# Designing a minibinder for a Bradyrhizobium ABM domain

A tyrosine sits on one strand of our target, an ABM domain-containing protein from Bradyrhizobium, offering both a ring to pack against and a hydroxyl for hydrogen bonds. Nearby lies a helical surface bearing a tryptophan and a pair of arginines. All structures and binding outcomes here were computed, not measured.

Target sequence: MNVYVSVTGFRPHRGITRLVRFWWHTLRAVRQARAASGNLRVALRPVNGIYHTLTVWTDEASMRAYVKSGAHRRAMIGFRDLGAGKTLGFVSDAEPSWDIAYARWQREARDV

Starting minibinder, 80 residues: KLSAEAKEEILFFLPMLLSAEGASEAAKAEVSAKAYEYFDNEGDDDDSESYKDLVKALAKHVSPKAVKVFKSVLKKYKAQ

Backbone model:
Amino acid sequence: MNVYVSVTGFRPHRGITRLVRFWWHTLRAVRQARAASGNLRVALRPVNGIYHTLTVWTDEASMRAYVKSGAHRRAMIGFRDLGAGKTLGFVSDAEPSWDIAYARWQREARDV
Amino acid sequence: KLSAEAKEEILFFLPMLLSAEGASEAAKAEVSAKAYEYFDNEGDDDDSESYKDLVKALAKHVSPKAVKVFKSVLKKYKAQ
């Protein structure tokens, strides 16, 4: 069964105020993703100062509907003030391990 | 008692807070290990000692303001 995978990695700017704002946006976005139609998984992975969110979806349309909605959309508005990010989306024939998704993100992710 | 989701979120937050304060990867590993110990003791009568150890480890690497932020975040999770 094919799934759609989205991997985002963020390096937040230094500063506690920016961190608190980033954390609240992230938390709301993660909770909304977990509840969204078509979501299969949300995973959170810190790697060397970069903070990753892995989401897995039944199809790309479900992921795109989530991206345009609620808490994710609000996070995107303040995004550049809070940190620098790269994202990757791809179709997979199975839910990937974190190691596979991370390796692809490193090679292929684009600036947000 | 903290849910599995809350624990995952806290383990994501702590390295982020440490990074915002310029802490090393070694500091992040130290604090994360103390967080795991705290989670293992959560709900026991003795969880105050593991909590104190976690706060002490964090305070070695971040400002008092950042420690207050962590305590506030943890309190909010525990109120759920």
């Amino acid at each position: 069964m094919n799934v759609y995978v989205s991997v985002t990695g963020f390096r937040p700017h230094r500063g506690i105020t920016r961190l608190v704002r980033f954390w609240w946006h992230t938390l709301r976005a993660v909770r909304q993703a977990r509840a969204a139609s078509g979501n299969l998984r949300v995973a959170l992975r810190p790697v060397n100062g970069i903070y990753h969110t892995l989401t897995v979806w039944t199809d790309e349309a479900s992921m795109r509907a989530y991206v345009k909605s609620g808490a994710h959309r609000r996070a995107m508005i303040g995004f550049r003030d809070l940190g620098a990010g790269k994202t990757l989306g791809f179709v997979s024939d199975a839910e990937p391990s974190w190691d596979i998704a991370y390796a692809r993100w490193q090679r292929e992710a684009r600036d947000v | 008692k903290l849910s599995a989701e809350a624990k995952e979120e806290i383990l994501f937050f702590l390295p982020m807070l440490l990074s915002a304060e310029g802490a090393s990867e070694a500091a992040k590993a130290e604090v994360s290990a103390k967080a795991y110990e705290y989670f293992d003791n959560e709900g026991d009568d003795d969880d105050s000692e593991s909590y104190k150890d976690l706060v002490k480890a964090l305070a070695k690497h971040v400002s008092p303001k950042a420690v207050k932020v962590f305590k506030s975040v943890l309190k909010k999770y525990k109120a759920q």

The binder's first helix supplied most of the starting interface. Its glutamates faced target R31, R34 and R45, its F12 and F13 covered hydrophobic side chains, and its P15, M16 and S19 gathered around the tyrosine, target Y51. Helix 4 added packing alongside. Each variant was built from the best design so far, called the baseline.

## Variant 1

Predicted affinity after swapping F to T at position 12, M to I at position 16 and Y to N at position 77 turned out far lower. Binder F12 had covered the target around L44 and P46, while binder M16 met target Y51 and binder Y77 met target W23. No reliable pose emerged. Lost hydrophobic surface was a plausible cause, though no single swap could be blamed.

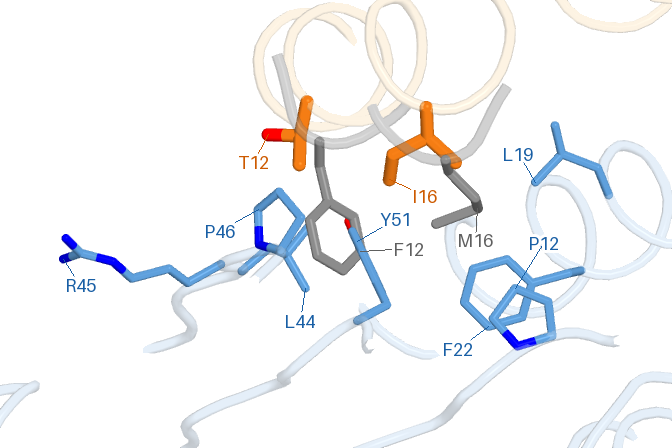
F to T at position 12 and M to I at position 16, old side chains gray and new ones orange, with target residues including L44 and Y51 in blue. Each close-up shows one of several predicted models, with close polar atoms joined by dashes; the text follows the consensus of the predictions, so the two can differ.

## Variant 2

Given E to K at position 9, F to S at position 13 and P to D at position 15, the variant was expected to fall far short of the baseline. It could not be placed with confidence. Binder E9 had paired with target R31 and R34, which might repel lysine, and serine could hardly replace phenylalanine against target L19 and W23.

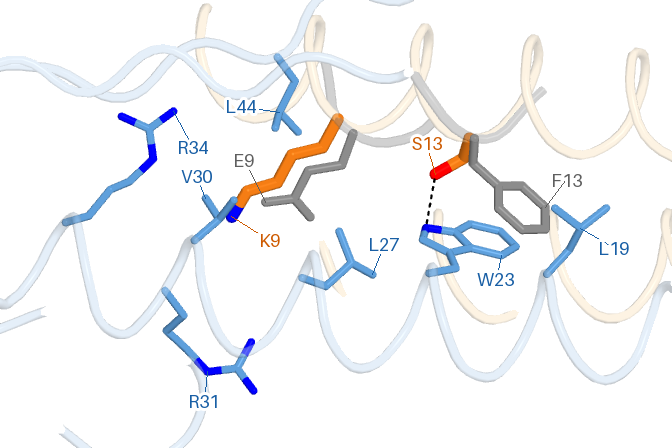
E to K at position 9 and F to S at position 13, near target W23, R31 and R34.

## Variant 3

Relative to the baseline, F to M at position 12, L to W at position 17 and A to D at position 20 made the modelled interaction much weaker. Binder L17 and A20 had both touched target L19, where bulk or charge may have been unwelcome, but the new pose was too uncertain to tell.

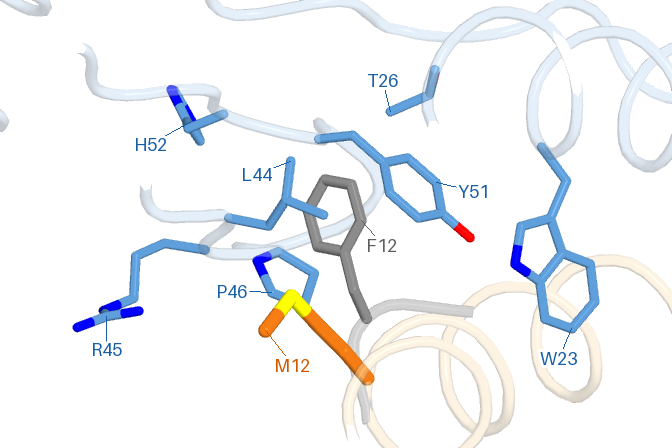
F to M at position 12, near target L44, P46 and Y51.

## Variant 4

Carrying P to H at position 15, M to Q at position 16 and S to A at position 19, the binder was predicted to attach less firmly. The original residues had all hydrogen-bonded to target Y51, the first two through backbone. No trustworthy pose remained, perhaps because the swaps removed both a hydroxyl and a nonpolar side chain.

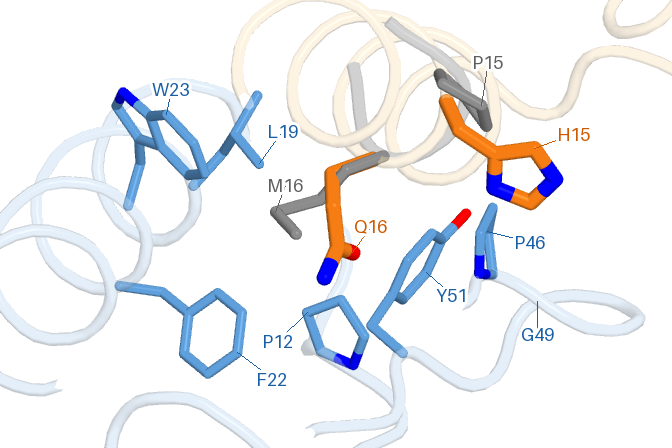
P to H at position 15 and M to Q at position 16, overlaid on the earlier pose near target P46 and Y51.

## Variant 5

Swapped into the baseline, E to Y at position 25 impaired predicted binding. This helix 2 glutamate had only grazed target loop residues N48 and G49, and the variant had no dependable pose. Such faint contacts did not explain the loss.

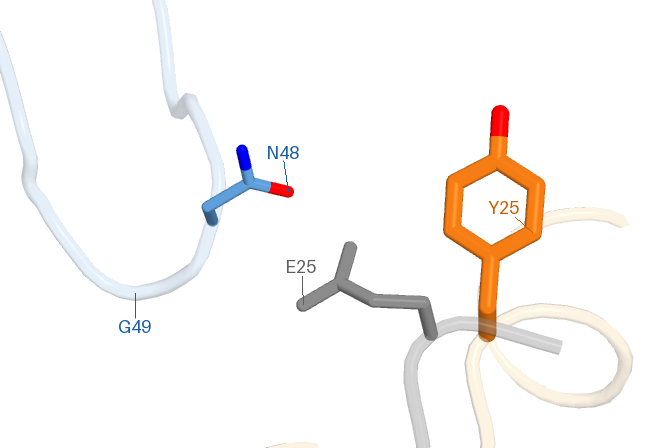
E to Y at position 25, near target N48 and G49.

## Variant 6

Computed affinity following K to H at position 28 came out lower. The helix 2 lysine had brushed target G49 and Y51, whereas histidine made no lasting contact. Binder P15 also lost its backbone hydrogen bond to target Y51, and some packing on target H52 and L19 disappeared, suggesting that helix 1 had shifted.

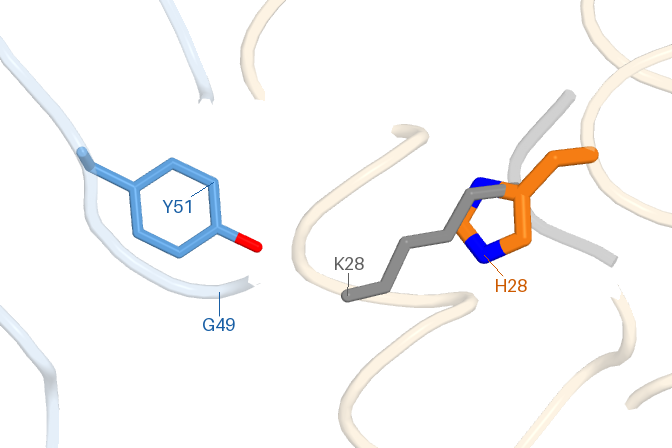
K to H at position 28, near target G49 and Y51.

## Variant 7

With P to D at position 15, the variant was expected to surpass the baseline by a wide margin. Aspartate kept proline's contact with target P46 and the backbone hydrogen bond to target Y51, then added packing and another hydrogen bond to that tyrosine. A carboxylate is a good hydrogen bond acceptor, which probably outweighed the packing lost on target H52 and L19.

This became the baseline. The same swap had appeared in variant 2, so its companions there were the likely trouble.

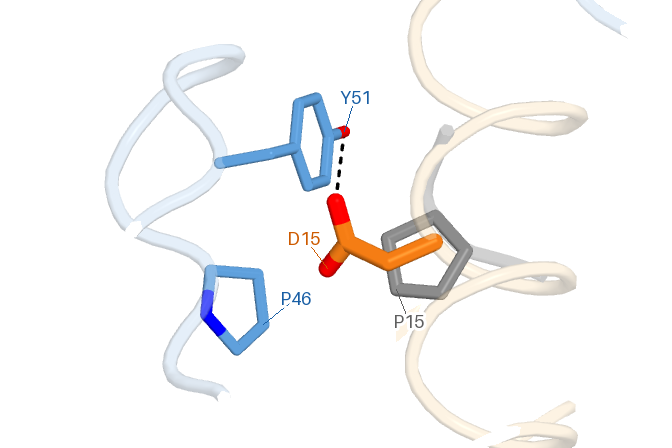
P to D at position 15, near target P46 and Y51.

## Variant 8

Together, A to R at position 4, L to M at position 18 and V to I at position 73 made the predicted interaction stronger. The first two positions had no persistent target contact before or after, and the third still only skimmed target W23. Binder F13 and L17 regained their packing on target L19, hinting at an indirect effect. All three swaps were carried forward.

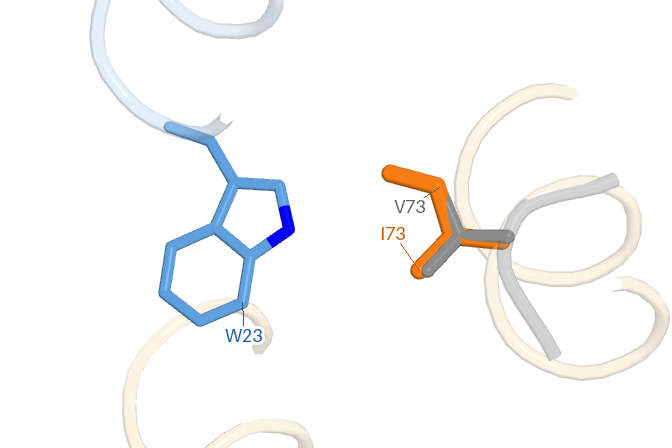
V to I at position 73, near target W23.

## Variant 9

Bearing F to K at position 12, F to I at position 13 and K to Q at position 28, the binder was predicted to hold far less firmly. No convincing pose was found. Binder F12 had nestled among target W23, L44, P46 and Y51, where burying a charge would probably be costly, though the other swaps may have contributed.

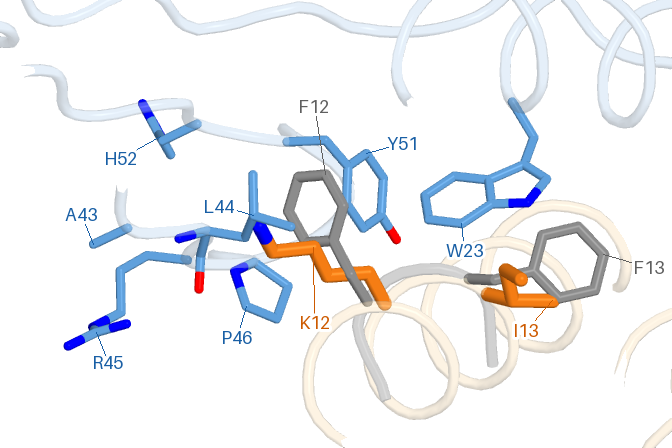
F to K at position 12 and F to I at position 13, overlaid on the earlier pose near target W23 and L44.

## Variant 10

Introducing M to V at position 16 severely impaired modelled binding. Methionine had reached target L19, F22, W23 and Y51, and valine kept all but W23. Binder E8 also lost its hold on target L44. The short, branched side chain may have lacked the reach to seat the helix well.

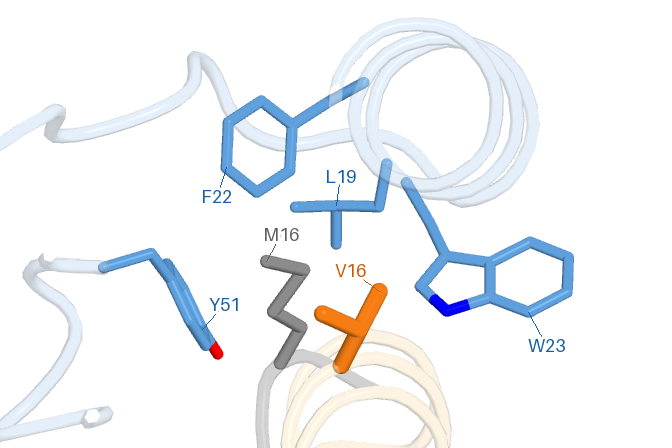
M to V at position 16, near target L19, F22, W23 and Y51.

## Variant 11

Predicted affinity after F to L at position 12, M to F at position 16 and S to A at position 19 was far lower. Leucine retained target W23 and L44 but lost R45, P46 and Y51. Alanine gave up serine's hydrogen bond to target Y51, while phenylalanine kept methionine's packing partners. Contacts alone could not apportion the damage.

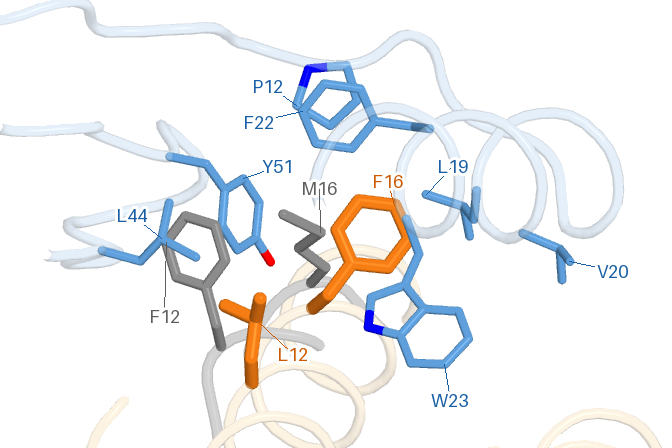
F to L at position 12 and M to F at position 16, near target W23, L44 and Y51.

## Variant 12

Given L to F at position 2, F to I at position 12 and Y to F at the binder's own position 51, the variant was expected to outperform the baseline. Binder positions 2 and 51 had no steady contacts either way. Isoleucine touched only target L44 and P46, giving up W23, R45 and Y51.

Meanwhile, binder E9 and M16 gained backbone hydrogen bonds to target W23 and Y51 respectively, and binder F13 reached target V20. A smaller residue may have let the helix settle differently, but that swap was never tested alone. All three joined the baseline.

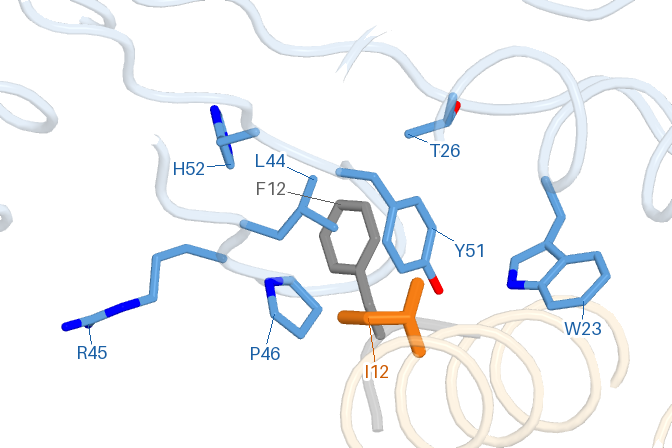
F to I at position 12, near target W23, L44, P46 and Y51.

## Variant 13

Against the new baseline, M to F at position 16, S to A at position 19 and I to L at position 73 made the computed interaction much weaker. Position 16 traded target F22 and W23 for P12 and L19, and position 73 moved from target W23 to W24. Binder positions 15, 16 and 19 each lost hydrogen bonding to target Y51, a likely source of the decline.

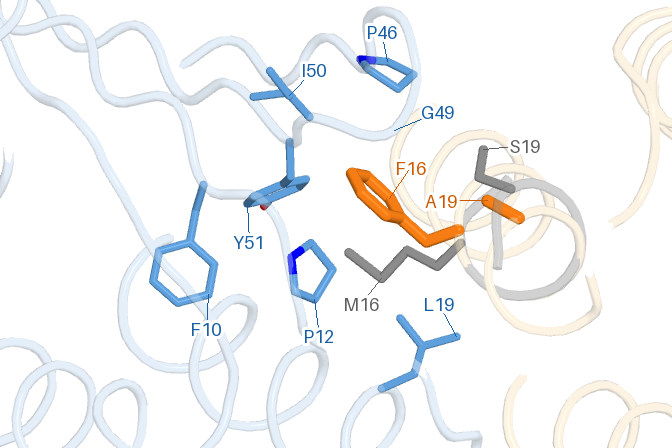
M to F at position 16 and S to A at position 19, near target P12, L19 and Y51.

## Variant 14

Carrying only M to F at position 16, the binder was predicted to attach far less firmly. The ring kept target F22 and Y51 but exchanged W23 for L19, and binder E9 lost its backbone hydrogen bond to target W23. Methionine's flexibility apparently suited this spot better than a rigid ring, which could also account for much of the loss in variants 11 and 13.

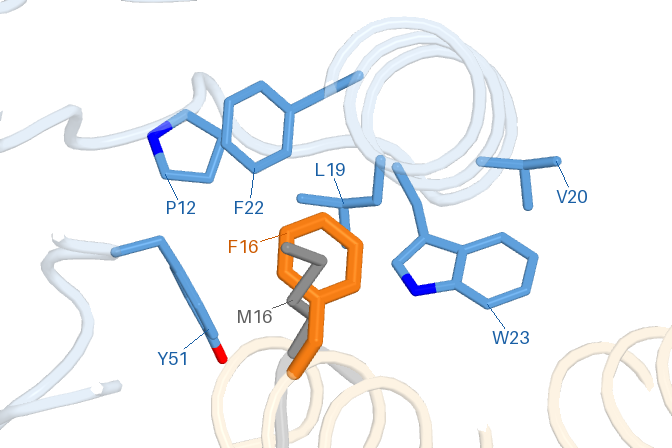
M to F at position 16, near target L19, F22, W23 and Y51.

## Variant 15

Swapping F to L at position 2, E to D at position 9 and M to F at position 16 sharply reduced predicted binding. The pose was unresolved. Aspartate might have struggled to reach target R31 as glutamate had, but the phenylalanine had already been damaging alone.

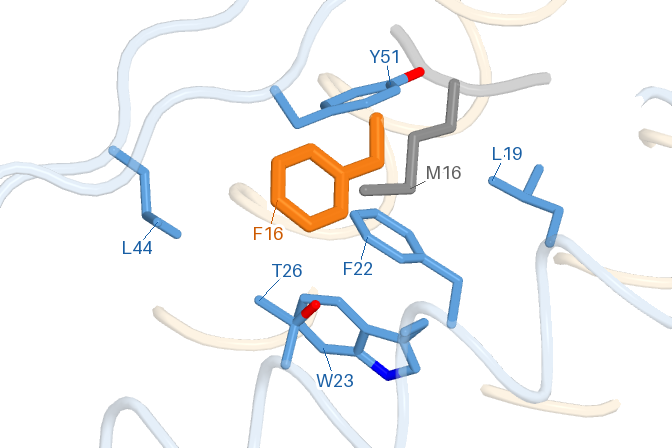
M to F at position 16, near target F22, W23 and Y51.

## Variant 16

Modelled affinity following E to R at position 9 turned out far lower. Arginine lay against target W23 and L27, but lost the salt bridge to target R31 and brought positive charge close to target R34. Repulsion was a likely cause. Binder I73 and Y77 also slipped off target W23.

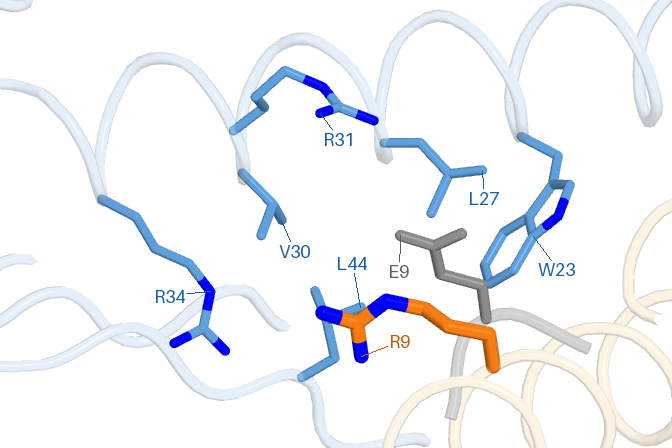
E to R at position 9, near target W23, L27, R31 and R34.

## Variant 17

With E to K at position 8, E to A at position 9 and F to V at position 13, the variant was expected to roughly equal the baseline, which stayed in place. The salt bridges to target R34 and R31 vanished, and lysine found no stable partner. Alanine preserved the backbone hydrogen bond to target W23 and packing on target L27, while valine still touched W23. The salt bridges therefore seemed dispensable in this combination.

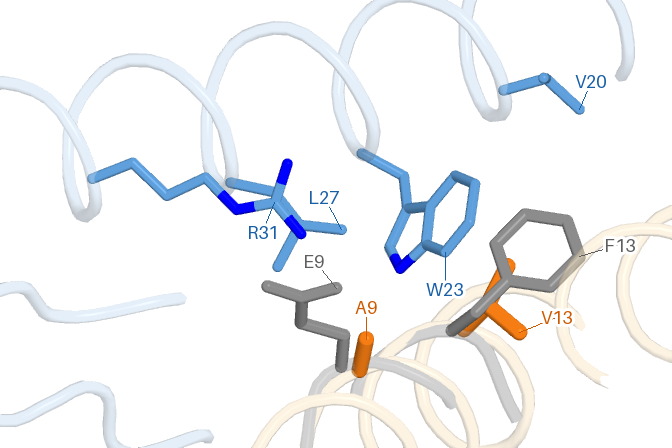
E to A at position 9 and F to V at position 13, near target W23, L27 and R31.

## Variant 18

Relative to the baseline, F to L at position 13 left the predicted interaction about as strong. Leucine held target W23 but released V20, which binder I73 picked up. An aromatic ring appeared unnecessary here, but the swap was not kept.

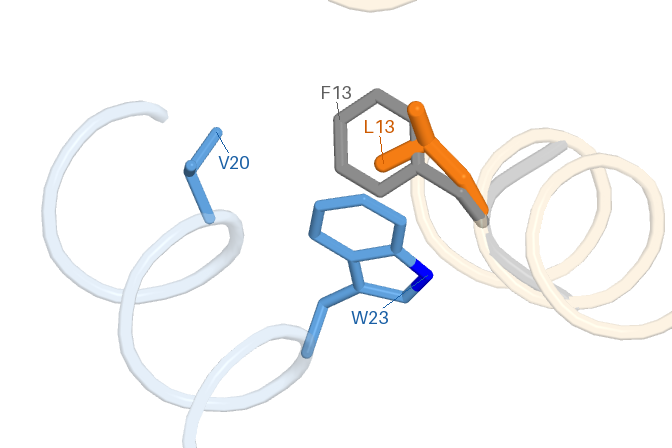
F to L at position 13, near target V20 and W23.

## Variant 19

Carrying E to Q at position 9, F to W at position 13 and D to F at position 15, the binder was predicted to grip far less firmly. No credible pose emerged. Phenylalanine could not reproduce aspartate's side-chain hydrogen bond to target Y51, and tryptophan may have crowded target V20 and W23, though neither swap was isolated.

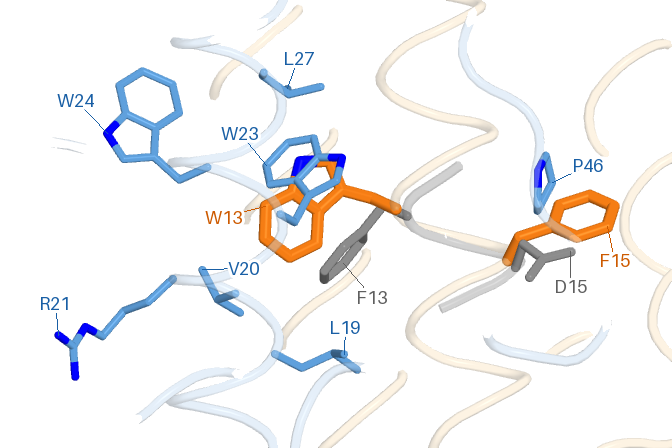
F to W at position 13 and D to F at position 15, overlaid on the earlier pose near target W23 and P46.

## What this target wants

The best design was variant 12, predicted to bind far better than the start. It combined its own swaps with those of variants 7 and 8.

Final sequence: KFSREAKEEILIFLDMLMSAEGASEAAKAEVSAKAYEYFDNEGDDDDSESFKDLVKALAKHVSPKAVKVFKSILKKYKAQ

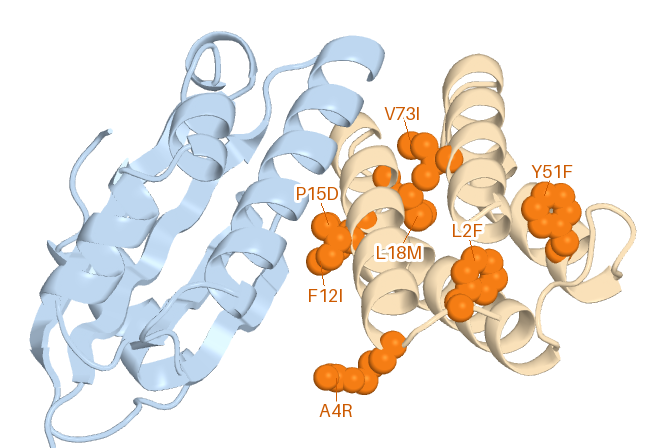
The final complex, with the target pale blue, the binder pale orange and side chains that differ from the start as orange spheres.

The predictions favored a first helix that surrounded target Y51. Aspartate at binder position 15 gave the clearest gain, probably through added hydrogen bonding. Position 16 preferred flexible methionine against target F22, W23 and Y51. Binder S19 supplied another hydrogen bond to the tyrosine, although its value was never tested separately.

Around that core, the favored side chains were hydrophobic but not necessarily large. Isoleucine served at binder position 12 against target L44 and P46, and phenylalanine or leucine at position 13 against target W23. From helix 4, binder I73 and Y77 leaned on the same tryptophan. Glutamates at binder positions 8 and 9 suited the target's arginines, yet keeping positive charge out of position 9 seemed to matter more than keeping those salt bridges.

The predictions argued most clearly against valine or phenylalanine at binder position 16 and arginine at position 9. They also disfavored tyrosine at position 25 and histidine at position 28 and, less certainly because other swaps came along, polar or charged residues at position 12.